# Designing a minibinder against the acetylase RimI

The target is RimI, the ribosomal protein S18 acetylase of Cryptosporangium, or possibly one domain of it. The site lies on two helical stretches and a loop between them, and an 89-residue minibinder meets it mainly through its first and third helices. All structures and binding outcomes here are computed predictions, with nothing measured in an assay.

Target sequence: MKHHDPTAPLPPEYRIRQCRREDLFGVIHVDAMAFAGHDLFPGFFFVQALDICGDGFLIADFHNEIVGYAIAARRQDEVLQGWILSTGVLPDHQRRGIGSNLTAQVELFLARAGVSATVLTVDPENATALRFYQRLGYEQVSRFPDHFGEREDRILMKRRLN

Starting binder: MKFSKKQLINYLQAVYYAISPDGKGEGEKSIEELVEEIEKALKSDNPEEELKKLLEKLKDYSKEEIKEAIKRFLEDNGLSELAEEVFRG

Modelled complex:
Amino acid sequence: MKHHDPTAPLPPEYRIRQCRREDLFGVIHVDAMAFAGHDLFPGFFFVQALDICGDGFLIADFHNEIVGYAIAARRQDEVLQGWILSTGVLPDHQRRGIGSNLTAQVELFLARAGVSATVLTVDPENATALRFYQRLGYEQVSRFPDHFGEREDRILMKRRLN
Amino acid sequence: MKFSKKQLINYLQAVYYAISPDGKGEGEKSIEELVEEIEKALKSDNPEEELKKLLEKLKDYSKEEIKEAIKRFLEDNGLSELAEEVFRG
Repeated sequence: MKHHDPTAPLPPEYRIRQCRREDLFGVIHVDAMAFAGHDLFPGFFFVQALDICGDGFLIADFHNEIVGYAIAARRQDEVLQGWILSTGVLPDHQRRGIGSNLTAQVELFLARAGVSATVLTVDPENATALRFYQRLGYEQVSRFPDHFGEREDRILMKRRLN
Repeated sequence: MKFSKKQLINYLQAVYYAISPDGKGEGEKSIEELVEEIEKALKSDNPEEELKKLLEKLKDYSKEEIKEAIKRFLEDNGLSELAEEVFRG
């Protein structure tokens, strides 16, 4: 039965683990580098995300450097859905399977919590992110979700877990 | 410093909001020493690692002392206008 990881194995020099408070400065750095020149999440967002999301906040470690992160939480208003709030990987570490492994592990966390589908939003002009999530099996649901937030600014994407 | 004003704000928010609320603030702790530690960390070759180390020292300060140190750091560097964003008003 094929119920397991469709993602290539994480290269052995990387380790994914739960985020700790001392990791937050590295996470802020990753966010700044991965989204340079764009709006960044405020620092208090990452602090609150750690306090609220707990085991759904993961980092990727490379030789004791934070090189990636993913943040996910179960939706309160749709308990069978999870939300990936943010992902980021340092530019020099991209295209090495780090992002896909981080995504797979937060999806596993959500599935263990009873979630059967994940949603996220992507900037329509971020073609790299759109293709990345499409490759992982995410489908575009709406370009102008009046009921789900910003019109024209975001594409809502969804993937069924299981 | 090697990073934008936005990244600076984000680091300082993490310094202030990530601390444990159980710091006592004994009144004898040097705010000036904390200001120097913050400045040293942010101007170092590896700010993320130095800020991580600073987190352990923050346990000896109250939230009010940390807020004052951040305000002083901003003033000392001509960035007083960023305080509103760091503390969200």

On the target, one helical stretch runs from Arg21 to Ala32 and includes the hydrophobic Leu24, Phe25 and Ile28. The loop spans Asp39 to Pro42, and the other stretch presents Gly43, Phe44 and Val47. Each step swaps binder residues in the best design so far and is judged against that design.

## Helices 1 and 3 across the site

Step 1 combines Tyr17Leu in helix 1 with Glu48Tyr in helix 3. Tyr17 rests against the target's Phe44 and Val47, while Glu48 touches its Phe25 and Gly26 and hydrogen bonds to its His29. The binder bearing both swaps is predicted to engage the target far less tightly than the starting design does. Leu17 keeps the same neighbours, but Tyr48 loses the hydrogen bond, and the binder's Tyr11 forms one with His29 instead. Either swap could be responsible.

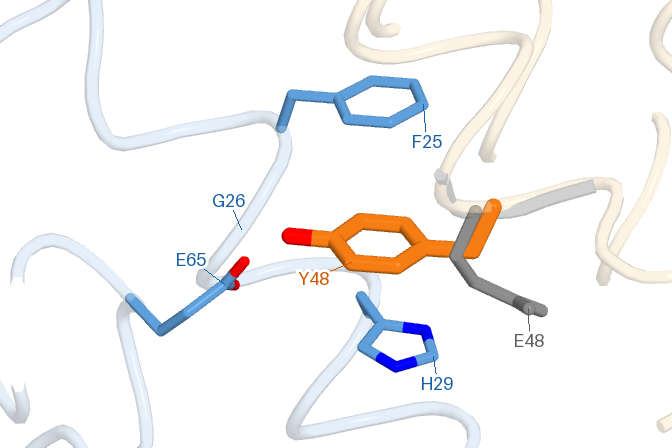
Glu48Tyr near the target's Phe25, Gly26 and His29, with the old binder laid onto the new pose, the old side chain gray, the new one orange and target residues blue. In every panel, a dashed line is a polar contact in that particular model; some don't hold up in repeat predictions, and the text doesn't count them.

Step 2 pairs Lys6Tyr with Leu51Val. Lys6, early in helix 1, lies against the target's Leu40, and Leu51 in helix 3 against its Phe25. Predicted binding with this pair worsens sharply. Tyr6 adds a hydrogen bond to the Leu40 backbone and Val51 still reaches Phe25, but the binder's Val15 leaves that ring and Glu48 loses its bond to His29. The shorter valine may loosen the packing, though its effect is not isolated.

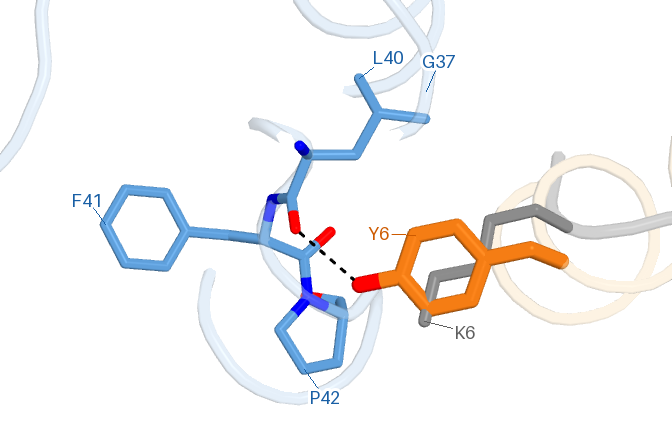
Lys6Tyr beside the target's Leu40, Phe41 and Pro42.

Step 3 makes Asn10Tyr and Leu51Phe. Asn10, in helix 1, hydrogen bonds to the target's backbone at Phe41 and Gly43 and sits against Pro42, while Leu51 touches Phe25. The predicted effect on binding is strongly negative, and no reliable bound arrangement emerges. Both new side chains are larger and may not fit, and tyrosine cannot reproduce the bonding geometry of a short amide.

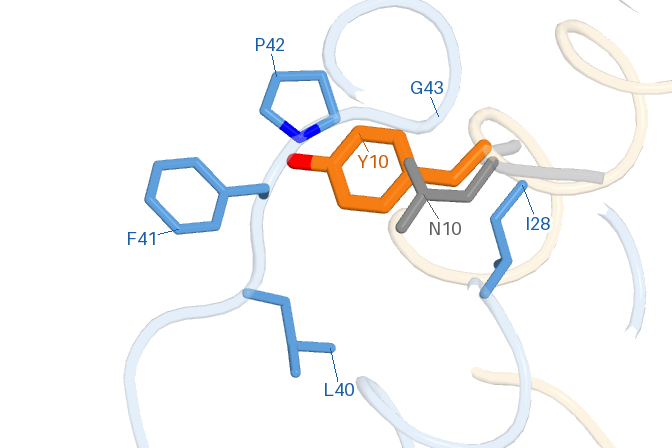
Asn10Tyr by the target's Phe41, Pro42 and Gly43.

Step 4 tries Asn10Pro with Tyr17Phe, changing the residue bonded to the target's loop and the ring lying on its Phe44 and Val47. This binder is expected to engage far less tightly than the best design so far. Phe17 keeps tyrosine's contacts. Pro10 touches only the target's Ile28, and the binder's Gln13 loses its bond to the Phe44 backbone. Proline is the likelier cause, since it has no polar side chain and tends to distort helices.

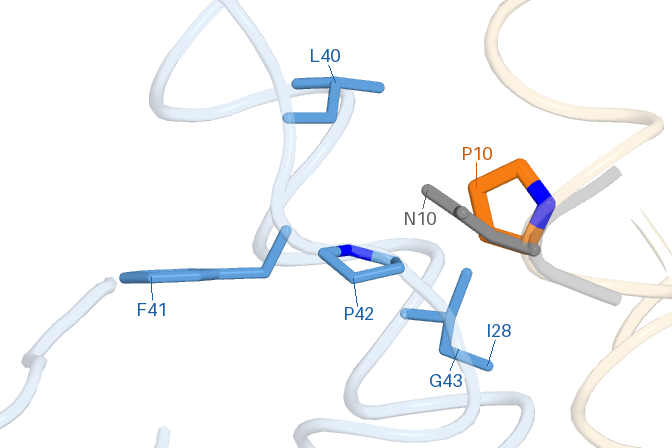
Asn10Pro among the target's Ile28, Phe41, Pro42 and Gly43.

Step 5 joins Tyr17His to Leu55Lys. Tyr17 covers the target's Phe44 and Val47, and Leu55 in helix 3 lies across its Arg21, Glu22 and Phe25. Modelled binding worsens greatly, with no dependable placement of the binder. Both swaps bring more polar groups to hydrophobic surfaces, which may explain the loss. The starting design remains the best so far.

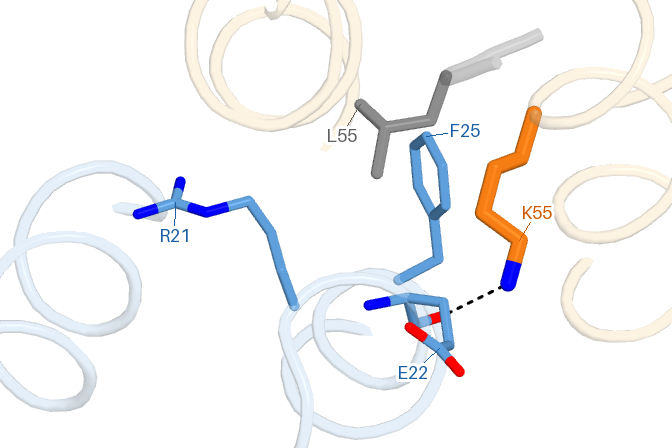
Leu55Lys near the target's Arg21, Glu22 and Phe25.

## The front half of helix 1

Step 6 reverses charges with Lys6Glu and Glu32Lys. Lys6 touches the target's Leu40, whereas Glu32, in binder helix 2, has no lasting contact with the target. The predicted effect on binding is positive, and both swaps are carried forward. Glu6 stays against Leu40 and gains a hydrogen bond to its backbone, despite approaching the target's similarly charged Asp39. Lys32 remains out of contact. The new bond may help, but Tyr6 also bonded there in a losing pair, and an indirect contribution from Lys32 is possible.

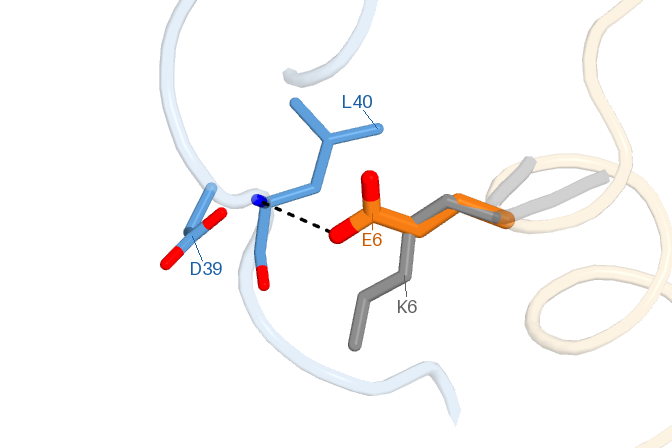
Lys6Glu beside the target's Asp39 and Leu40.

Step 7 makes Gln13Leu alone. Gln13 nestles against the target's Gly43 and Phe44 and hydrogen bonds to the backbone of both. The binder bearing leucine is predicted to engage far less tightly than the best design so far, and it cannot be placed with confidence. Leucine probably leaves those backbone groups without partners, which is costly when binding also shuts out water.

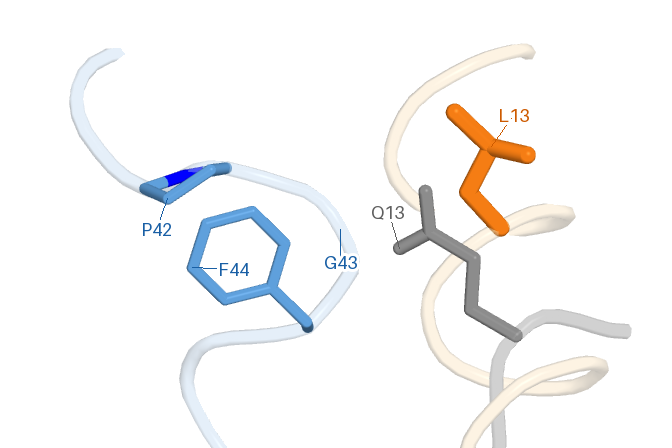
Gln13Leu by the target's Pro42, Gly43 and Phe44.

Step 8 is Tyr11Asp, replacing a ring that leans on the target's Phe25 and Ile28. Computed binding worsens severely, and the binder's position becomes uncertain. Aspartate likely costs twice over, removing a broad nonpolar surface and putting a charge against hydrophobic side chains.

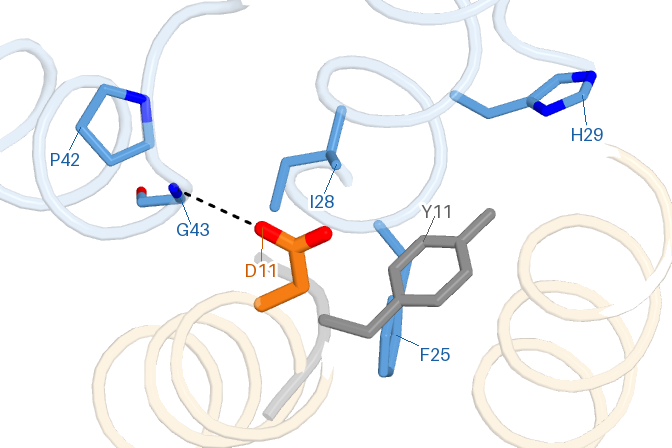
Tyr11Asp near the target's Phe25, Ile28 and His29.

## Either side of the target's Phe25

Step 9 combines Ala14Gly with Leu55Ile. Ala14 meets the target's Phe25 from helix 1, and Leu55 meets it from helix 3 while also touching Arg21 and Glu22. The expected effect on binding is strongly negative. Gly14 only grazes Phe25 and Ile28, Ile55 retains just Phe25, and the binder's Tyr11 trades Ile28 for His29. Both swaps seem to thin the packing, and glycine may also destabilize the helix.

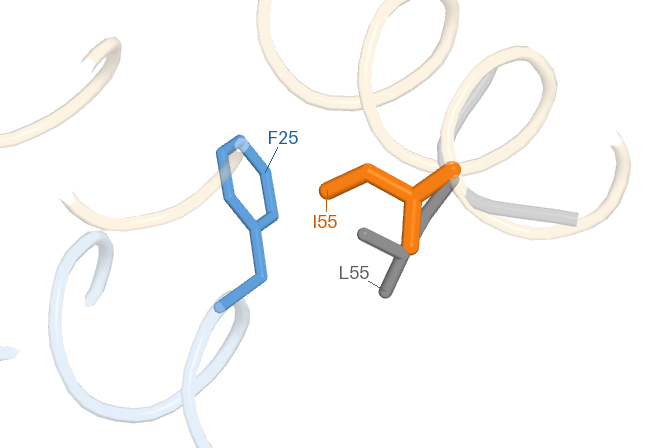
Leu55Ile beside the target's Phe25, with the old binder laid onto the new pose.

Step 10 changes the same positions with Ala14Val and Leu55Ala, enlarging the helix 1 contact with Phe25 and shrinking the helix 3 contact that spans Arg21 to Phe25. This binder is predicted to engage about as tightly as the best design so far, and it is not carried forward. Val14 reaches the target's Leu24, Phe25 and Ile28, and the binder's Ala18 and Ile19 pick up contacts, while Ala55 has no stable partner. Gains and losses may cancel.

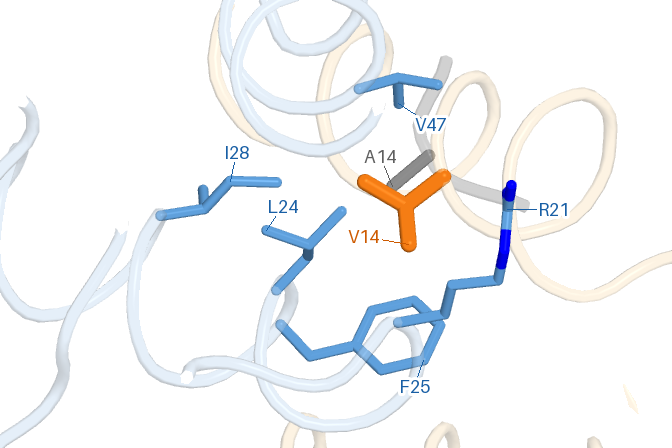
Ala14Val among the target's Leu24, Phe25 and Ile28.

Step 11 makes Leu55Ala by itself, trimming the side chain that covers the target's Arg21, Glu22 and Phe25. Predicted binding worsens greatly. Ala55 touches only Phe25, and the binder's Tyr11 and Glu48 both come away from that ring, with Tyr11 again bonding to His29. Leucine's reach appears to steady the packing, a loss that Val14 presumably offset in step 10.

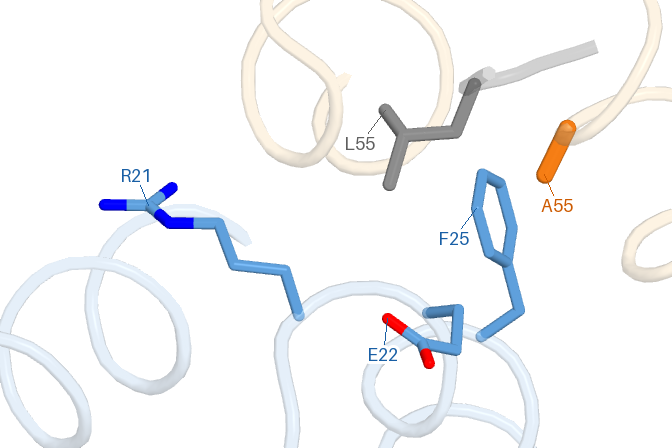
Leu55Ala near the target's Arg21, Glu22 and Phe25.

## Polar contacts at the target's Gly43 and His29

Step 12 is Gln13Glu, at the residue bonded to the backbone of the target's Gly43 and Phe44. The modelled effect on binding is heavily negative, and no trustworthy complex results. Glutamate has nearly the shape of glutamine, but it is charged and its side chain cannot donate a hydrogen bond. Together with the leucine result, this suggests that the amide itself matters.

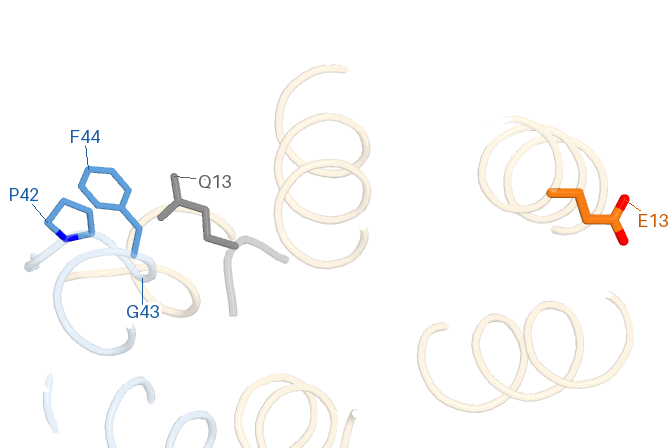
Gln13Glu by the target's Pro42, Gly43 and Phe44, with the variant laid onto the earlier design's pose.

Step 13 makes Glu48Leu. Glu48 touches the target's Phe25, Gly26 and His29 and hydrogen bonds to the histidine. The binder bearing leucine is expected to engage about as tightly as the best design so far, so glutamate stays. Leu48 lies against Phe25 and His29 without that bond, which therefore seems dispensable, or replaceable by nonpolar contact.

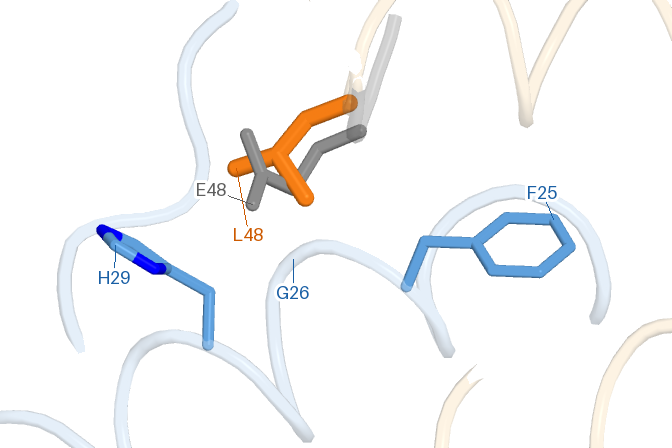
Glu48Leu beside the target's Phe25, Gly26 and His29.

Step 14 pairs Gln13Met with Val15Ile. Gln13 bonds to the target's backbone at Gly43 and Phe44, and Val15, further along helix 1, touches its Phe25. Predicted binding worsens sharply. Met13 lies against Gly43, Phe44 and Val47 but makes no hydrogen bonds, Ile15 has no persistent contact, and the binder's Glu6 loses its bond to Leu40. The missing amide fits the other results at position 13, although isoleucine may share the blame.

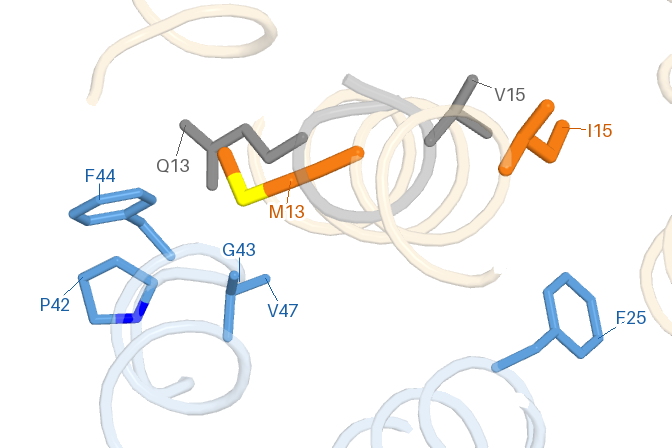
Gln13Met and Val15Ile near the target's Phe25, Gly43, Phe44 and Val47.

## The target helix from Arg21 to Ile28

Step 15 makes Ala14Val alone, where alanine's methyl group touches only the target's Phe25. The predicted effect on binding is positive, and the swap is carried forward. Val14 reaches Leu24, Phe25 and Ile28, probably filling hydrophobic space that alanine leaves open. This is its footprint from step 10, now with Leu55 intact. The binder's Glu48 loses its bond to His29, further suggesting that this bond is optional.

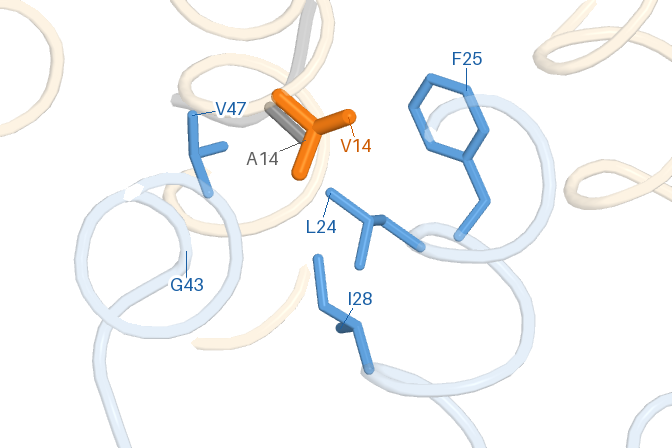
Ala14Val against the target's Leu24, Phe25 and Ile28.

Step 16 combines Val15Thr and Ala18Ile in helix 1. Val15 touches the target's Phe25, and Ala18 hydrogen bonds through its backbone to the target's Arg21. This binder is predicted to engage less tightly than the best design so far. Thr15 scarcely reaches Phe25. Ile18 contacts Arg21, Leu24 and Val47 but lacks the backbone bond, and the binder's Leu55 comes off Arg21. Threonine's polarity or isoleucine's bulk could account for the loss.

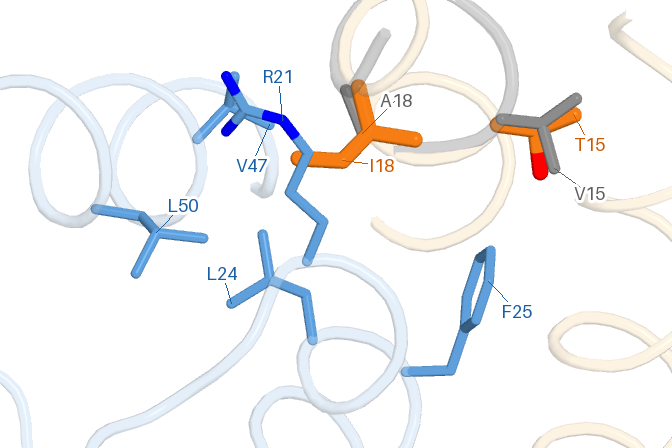
Val15Thr and Ala18Ile near the target's Arg21, Leu24, Phe25 and Val47.

Step 17 makes Leu51Glu and Lys52His in helix 3, where Leu51 rests on the target's Phe25 and Lys52 on its Glu22. Computed binding worsens. Glu51 still touches Phe25, His52 only brushes Glu22, and the binder's Glu48 loses contact with Phe25 and His29. Plausibly, a carboxylate suits the ring poorly, and the mostly neutral histidine complements Glu22 less well than lysine does.

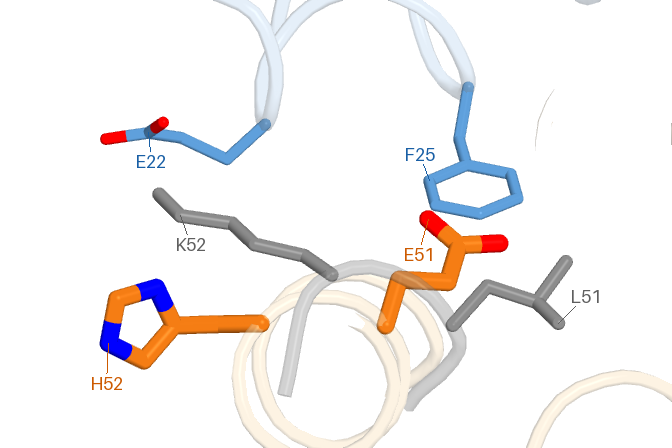
Leu51Glu and Lys52His beside the target's Glu22 and Phe25.

## What this site wants from a binder

The best design overall comes from step 15 and carries Lys6Glu, Glu32Lys and Ala14Val. It is predicted to bind better than the starting design, with a confidently modelled interface.

Final binder: MKFSKEQLINYLQVVYYAISPDGKGEGEKSIKELVEEIEKALKSDNPEEELKKLLEKLKDYSKEEIKEAIKRFLEDNGLSELAEEVFRG

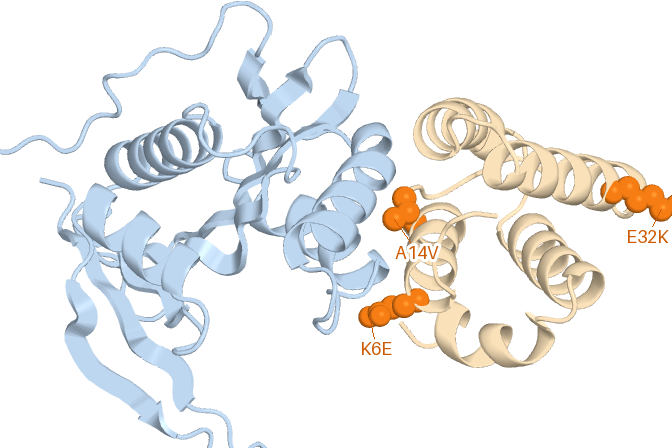
The final complex, with the target pale blue, the binder pale orange and the side chains that differ from the start as orange spheres.

The predictions favor a hydrophobic cradle around the target's Phe25, built from binder Tyr11, Val14 and Val15 in helix 1 and Leu51 and Leu55 in helix 3. Single swaps support a large, uncharged side chain at 11, valine over alanine at 14, and leucine over alanine at 55. Position 48 accepts either glutamate or leucine.

Against the target's backbone from Phe41 to Phe44, the predictions favor amides: glutamine at binder position 13 and, on evidence from paired swaps only, asparagine at 10. Paired swaps also favor Glu6 together with Lys32, and give no reason to replace Tyr17, Ala18 or Lys52.

The modelled results argue against removing those amides, shrinking the cradle or placing new charges in it. They also caution against valuing a hydrogen bond in isolation, since the one between binder Tyr11 and the target's His29 appears only in designs predicted to bind much more weakly.